An N-terminal methionine marked the binding site on the target, an antibiotic biosynthesis monooxygenase from Algoriphagus (possibly a single domain of it). A 72-residue minibinder was modelled against this site, engaging it through two strands and two helices. All structures were computed rather than measured, and the effect of each mutation was inferred from a model's assessment of the predicted interface.

Target sequence: MIIQTASAKFLIEKCDFNNGCVSIRSNSQQELYRFFGSLEIKKTDNLFYTFEVWACKQEFANAMILMVKEIDYSEFSEFSLKMA

Starting binder sequence: NSHRAQIVAVGKGGIMIVEGGNSPAEIELFKIFLRAIEENARSAKARRFVALLRMLLRWLERELAKEEAAAQ

Predicted structure:
């Protein structure tokens, strides 16, 4: 799953070692800190997704609520489907 | 081998683009996202966002089911 905001891009994956764990990588350390500030931020070997946290499902859910509330949306633009 | 879906939300506070494929792991992440937002949706706008997420999730699940059937 990829989430992009005005400030950062987030790559979200299930952790291979734990079904209750979510890996969140971003190009912005500051935005990871803002949404996941209780968690240790790790550096990755990826040139774009340089920063990573490991979160439980509830921590991921709480961050998603914060992101949605911040955009204060007035309308949805569109729903699009892409073939891989 | 995977299908992807995208939703774009534009608001006064910014933009949010959510994109993912139809893998079982990604579908579980979408379900966690949907549940969190649905439990906190209080306005007509928030409920519409939840409805779009449900449509996206149903489509991803259908495409995974088609791929699994074709592999048998």
């Amino acid at each position: 799953m990829i989430i992009q905001t005005a400030s950062a891009k987030f790559l979200i994956e299930k952790c291979d070692f734990n079904n209750g764990c979510v890996s969140i990588r971003s190009n912005s350390q500051q935005e990871l800190y803002r949404f996941f500030g209780s968690l240790e931020i790790k550096k990755t070997d990826n040139l774009f997704y340089t920063f990573e946290v490991w979160a439980c499902k509830q921590e991921f859910a709480n961050a998603m609520i914060l992101m949605v509330k911040e955009i204060d949306y007035s309308e949805f633009s569109e729903f699009s489907l892409k073939m891989a | 081998n995977s299908h992807r879906a995208q939703i774009v939300a534009v608001g006064k506070g910014g933009i949010m683009i959510v994109e993912g494929g139809n893998s079982p792991a990604e579908i579980e992440l979408f379900k966690i996202f949907l549940r969190a937002i649905e439990e906190n949706a209080r306005s007509a706008k928030a409920r519409r966002f939840v409805a779009l997420l449900r449509m996206l999730l149903r489509w991803l699940e259908r495409e995974l089911a088609k791929e699994e059937a074709a592999a048998q």

## Round 1: Val18Arg

Binder Val18, in the second strand, rested against target Ile3 and was changed to arginine. The variant was predicted to bind worse, leaving the starting design as the running best. Arg18 found no stable partner and the binder shifted, probably because a long, charged side chain could not replace a compact hydrophobic contact.

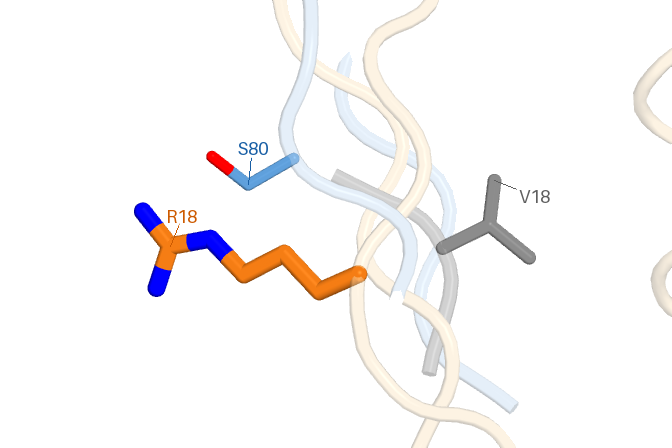
Val18Arg near target Ser80, with the old binder overlaid on the new pose, the old side chain in gray, the new in orange and target residues in blue. Each close-up shows one of several predicted models, with close polar atoms joined by dashes; the discussion ignores those that don't recur across predictions.

## Round 2: Ile37Val

In the binder's first helix, Ile37 touched target Ile65 and Val68. Shortening it to valine was favored by the calculation, and this variant became the running best. Val37 retained Val68, while binder Ala36 gained target Met64 and Val68, and binder Leu29 reached target Phe60. The smaller side chain may have let the helix settle closer, although some contacts outside it were lost.

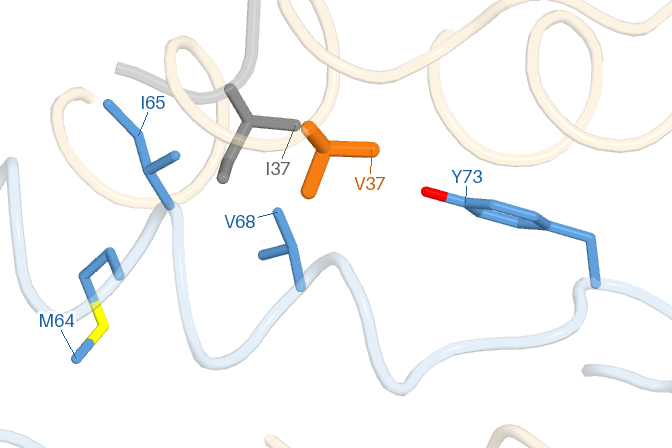
Ile37Val beside target Met64, Ile65, Val68 and Tyr73.

## Round 3: Glu19Leu

Leucine replaced Glu19 of the binder's second strand, whose backbone hydrogen-bonded to that of target Ile2. The mutation was expected to reduce affinity. Leu19 lay against target Met1, the Ile2 bond passed to binder Val18, and binder Ile17 lost target Gln4, suggesting that the strand had slipped into a poorer register.

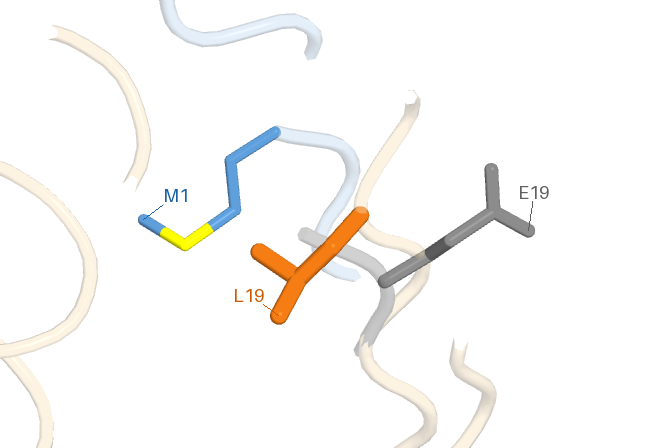
Glu19Leu near target Met1, with the old binder overlaid on the new pose.

## Round 4: Leu52Tyr

Binder Leu52, in the second helix, contacted target Phe76. Replacing it with tyrosine left predicted binding about the same, and the mutation was not kept. Tyr52 met target Leu81 instead, apparently trading one hydrophobic contact for a comparable one.

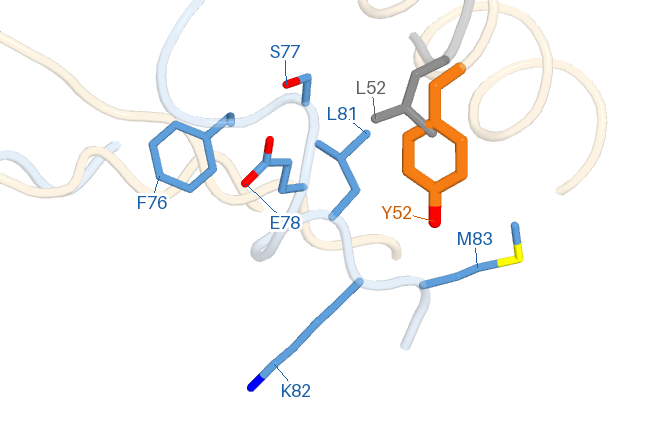
Leu52Tyr among target residues including Phe76, Leu81 and Met83.

## Round 5: Ile7Glu

Ile7, in the binder's first strand, had no consistent target contact. With glutamate there, the design was less likely to bind, by the model. Glu7 only grazed target Phe79, and binder Glu26 lost its hydrogen bond to the backbone of target Met1. Placing a charge beside a nonpolar surface plausibly carried a desolvation cost.

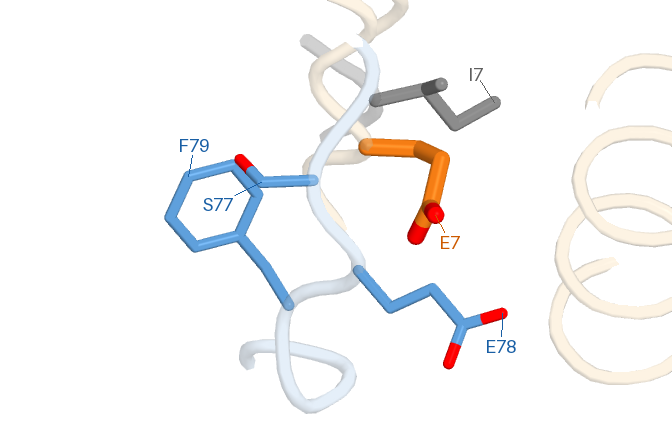
Ile7Glu beside target Ser77, Glu78 and Phe79.

## Round 6: Phe33Leu

Binder Phe33 projected from the first helix onto target Met1, Ile3, Met64 and Val68. Its mutation to leucine was expected to hurt considerably. Leu33 held only Met64, suggesting that the aromatic ring was needed to span the gap between the target's N-terminal strand and its helix.

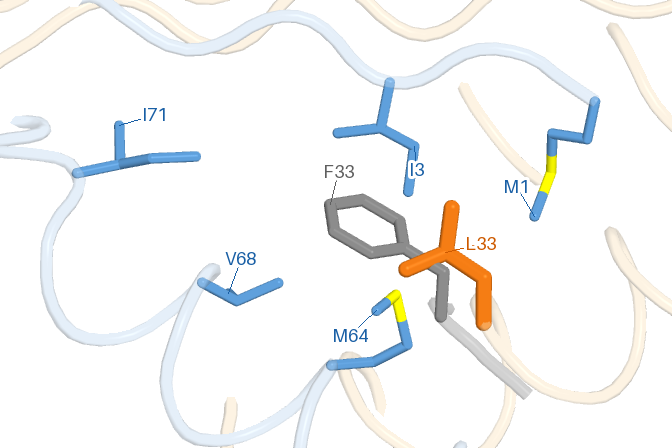
Phe33Leu with target Met1, Ile3, Met64, Val68 and Ile71.

## Round 7: Gly11Asn

Asparagine was introduced at Gly11, which ended the binder's first strand without a regular target partner. The calculation showed no clear preference, and glycine stayed. Asn11 also formed no lasting contact, which probably explained the indifference.

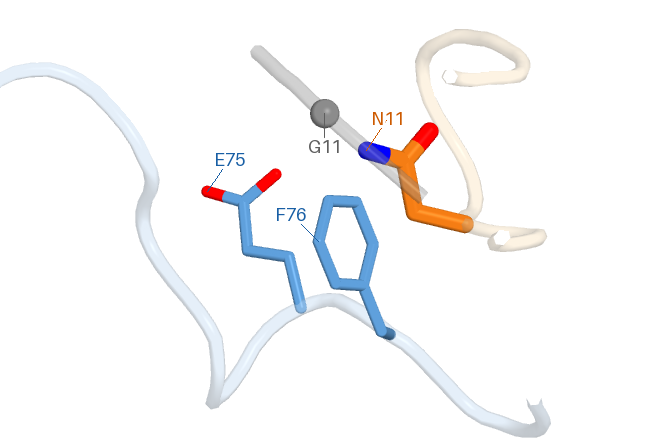
Gly11Asn near target Glu75 and Phe76, with the old binder overlaid on the new pose.

## Round 8: Ala5Trp

Binder Ala5, a first-strand residue with no persistent target contact, became tryptophan. Expected affinity was essentially unchanged, and the running best stood. Trp5 brushed target Met1, Ser80 and Leu81. The strand gained backbone hydrogen bonds to target Ser80 and Lys82, but binder Phe33 lost target Met1 and Met64, so gains and losses may have cancelled.

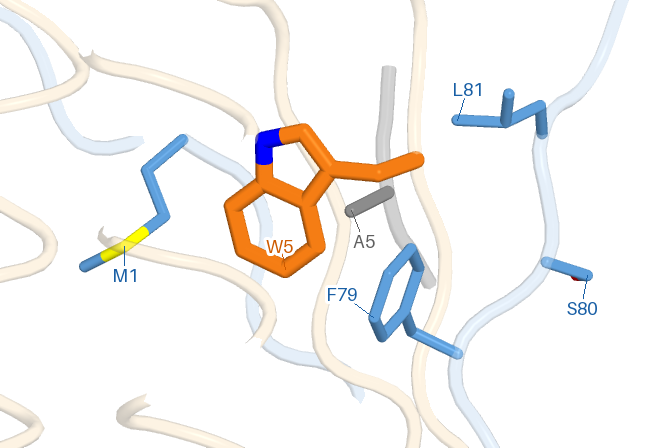
Ala5Trp beside target Met1, Phe79, Ser80 and Leu81.

## Round 9: Ala46Val

In the binder's second helix, Ala46 sat against target Tyr73. Valine there was expected neither to help nor to hurt, and was not retained. Val46 touched target Asp72 instead, and the position seemed able to absorb a little extra bulk without benefiting from it.

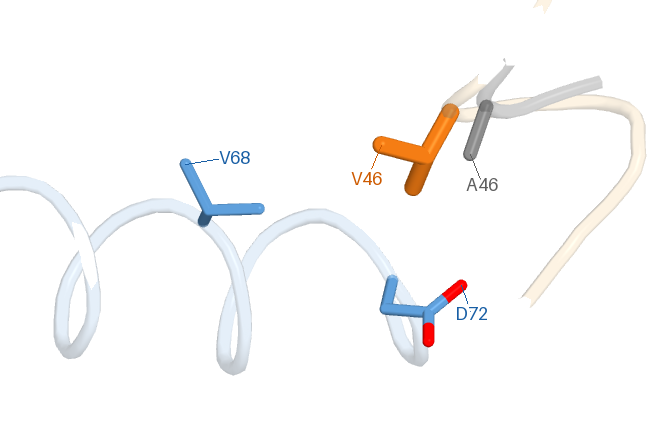
Ala46Val near target Val68 and Asp72, with the old binder overlaid on the new pose.

## Round 10: Ala36Tyr

Binder Ala36, in the first helix, nestled against target Met64, Ile65 and Val68. The tyrosine variant was predicted to bind far worse. Tyr36 kept those neighbors, but binder Glu28 lost its salt bridge to target Lys57, and binder Leu29 and Ile32 lost some packing. The large ring probably wedged the helices apart.

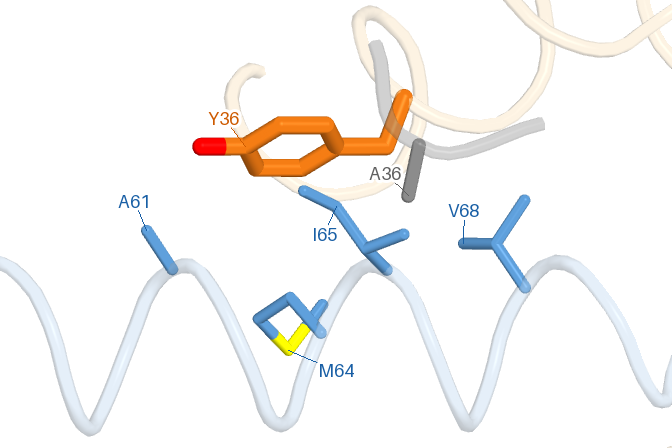
Ala36Tyr against target Ala61, Met64, Ile65 and Val68.

## Round 11: Ala36Thr

The same binder alanine, facing target Met64, Ile65 and Val68, was next changed to threonine. This was strongly disfavored by the calculation. Thr36 touched the same residues, so contacts alone did not explain the result. A branched, polar side chain with low helix propensity may have suited this tight hydrophobic spot poorly.

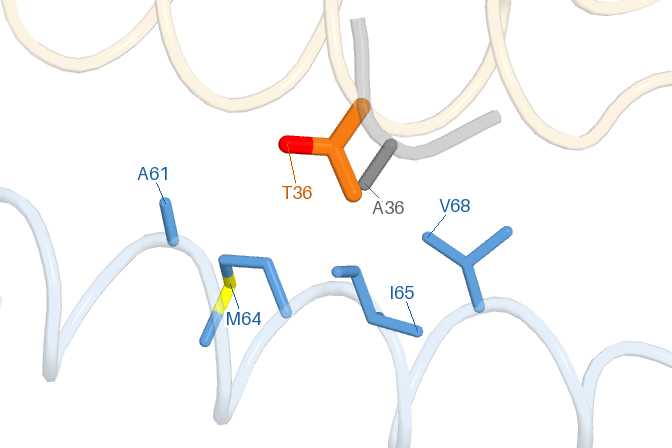
Ala36Thr against target Ala61, Met64, Ile65 and Val68.

## Round 12: Phe33Ile

Isoleucine took the place of binder Phe33, which bridged target Met1, Ile3, Met64 and Val68. The model made this variant less likely to bind. Ile33 contacted target Met1, Phe60 and Met64 but missed Ile3 and Val68. As with leucine, hydrophobicity apparently could not substitute for the reach of the ring.

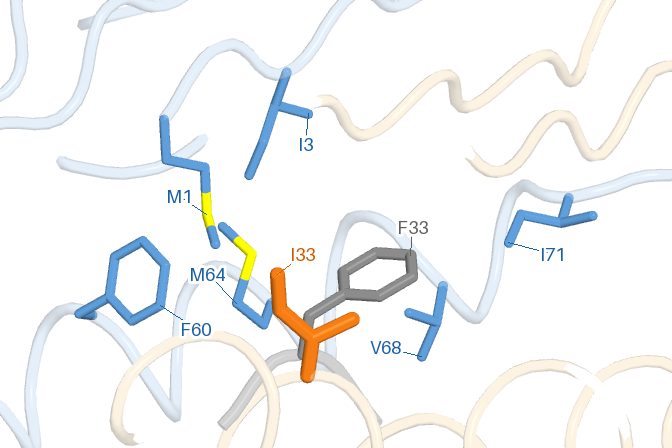
Phe33Ile with target Met1, Ile3, Phe60, Met64, Val68 and Ile71.

## Round 13: Gly14Val

Gly14, in the loop between the binder's strands, made only glancing contact with target Ala6. Valine at this position was expected to hurt. Val14 leaned on target Ile71, and although new backbone hydrogen bonds formed nearby, binder Ile17 and Glu19 lost theirs to target Gln4 and Ile2. Glycine may have allowed a turn that kept the second strand aligned.

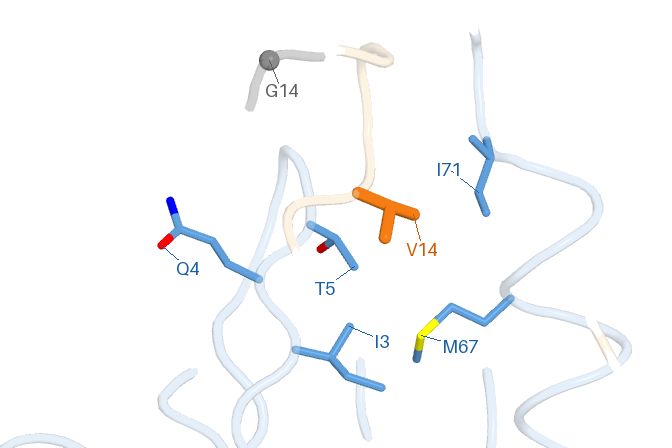
Gly14Val near target Ile3, Gln4, Thr5, Met67 and Ile71, with the old binder overlaid on the new pose.

## Round 14: Phe33Lys

Binder Phe33, set among target Met1, Ile3, Met64 and Val68, was mutated to lysine. The change was expected to reduce affinity sharply. The model could no longer place the binder reliably, presumably because the original arrangement would have buried a positive charge among nonpolar side chains.

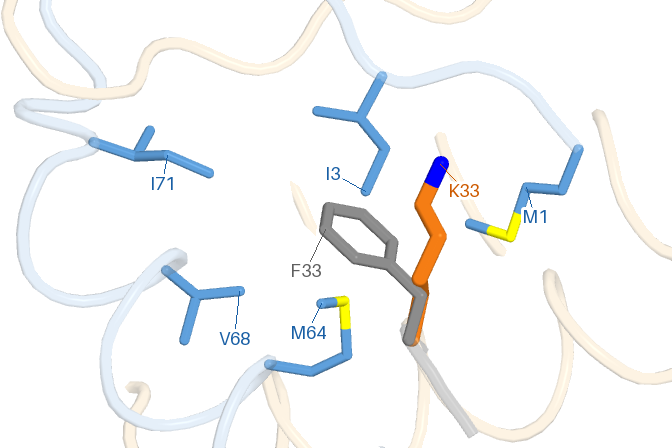
Phe33Lys overlaid on the earlier design's pose, with target Met1, Ile3, Met64, Val68 and Ile71.

## Round 15: Ala46Trp

Tryptophan replaced binder Ala46, the neighbor of target Tyr73. The variant was predicted to bind about as well as the running best and was set aside. Trp46 lay against Tyr73 while binder Phe49 lost that contact, so one aromatic side chain may simply have displaced another.

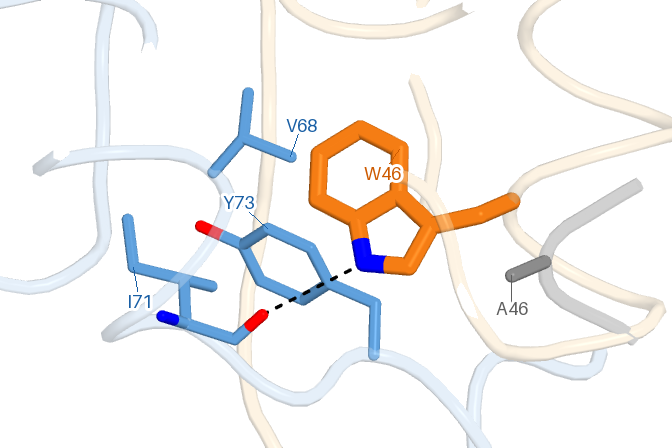
Ala46Trp beside target Val68, Ile71 and Tyr73.

## Round 16: Glu39Arg

Glu39, on the binder's first helix, lightly touched target Ile65 and was changed to arginine. The charge reversal was expected to enhance affinity and joined Ile37Val in the running best. Arg39 likewise only skimmed Ile65, so direct contacts offered no explanation. Longer-range electrostatics or greater helix stability might have contributed.

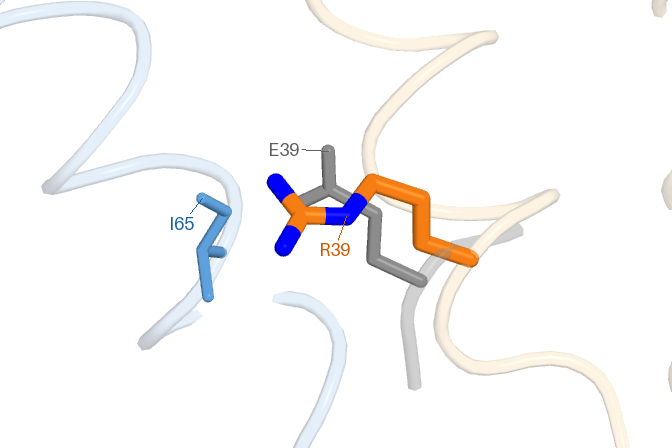
Glu39Arg beside target Ile65.

## Round 17: Gly13Ser

The binder's loop residue Gly13, in marginal contact with target Ala6 and Glu75, became serine. Predicted binding hardly moved, and the mutation was not carried forward. Ser13 hydrogen-bonded to Glu75 through both backbone and side chain, but such bonds may have done little more than replace those to water.

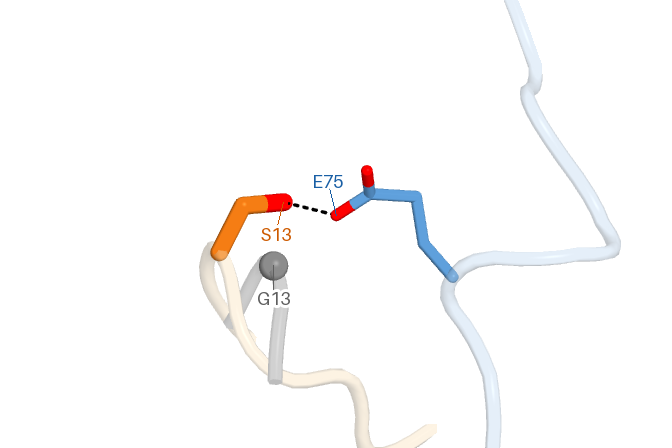
Gly13Ser beside target Glu75.

## Round 18: Phe33Asp

Aspartate was substituted for binder Phe33, the partner of target Met1, Ile3, Met64 and Val68. By the model, the design was much less likely to bind. No dependable binding geometry emerged. Short and charged, aspartate probably could neither fill the hydrophobic pocket nor tolerate burial in it.

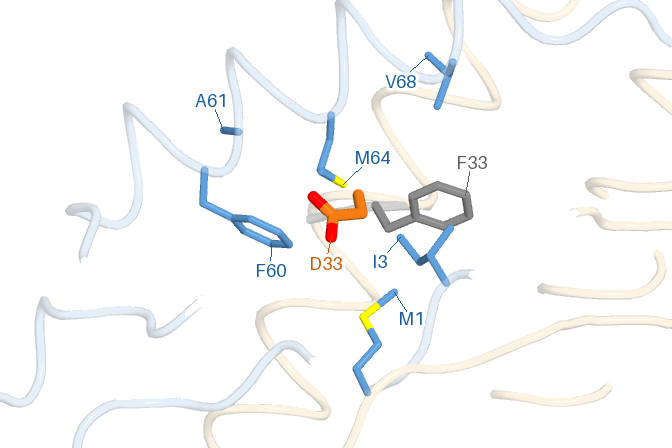
Phe33Asp overlaid on the earlier design's pose, with target Met1, Ile3, Phe60, Ala61, Met64 and Val68.

## The final design and the target's preferences

The best design overall was Ile37Val + Glu39Arg, which had a confidently modelled interface and was predicted to bind far better than the starting design.

Final binder sequence: NSHRAQIVAVGKGGIMIVEGGNSPAEIELFKIFLRAVERNARSAKARRFVALLRMLLRWLERELAKEEAAAQ

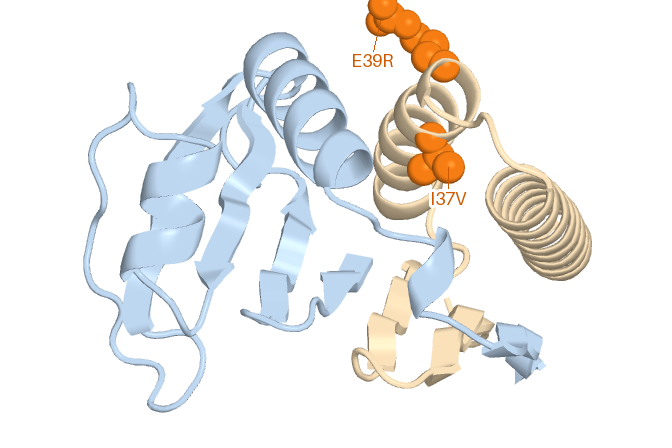
The whole final complex, with the target in pale blue, the binder in pale orange and the side chains of Ile37Val + Glu39Arg as orange spheres.

The predictions favored a binder whose first helix fitted closely against the hydrophobic surface running from target Met1 and Ile3 to Phe60, Met64, Ile65 and Val68. Among the residues tried, this meant phenylalanine at binder position 33, a small alanine at 36, valine rather than isoleucine at 37 and, for unclear reasons, arginine at 39. Binder Leu29 and Ile32 added packing and Glu28 formed salt bridges with target Lys14 and Lys57, although these positions were not varied.

Beside that helix, the favored design paired the backbone of binder Ile17 and Glu19 with target Gln4 and Ile2, keeping glycine at 14 and a compact hydrophobic residue at 18. Its first strand and second helix covered the target's C-terminal region, including Phe79 and Leu81. Binder positions 5, 11, 13, 46 and 52 tolerated the mutations tried without predicted gain. The calculation disfavored charge at binder positions 7, 18 and 33, loss of the ring at 33, added bulk at 36, and mutations that moved the second strand out of register.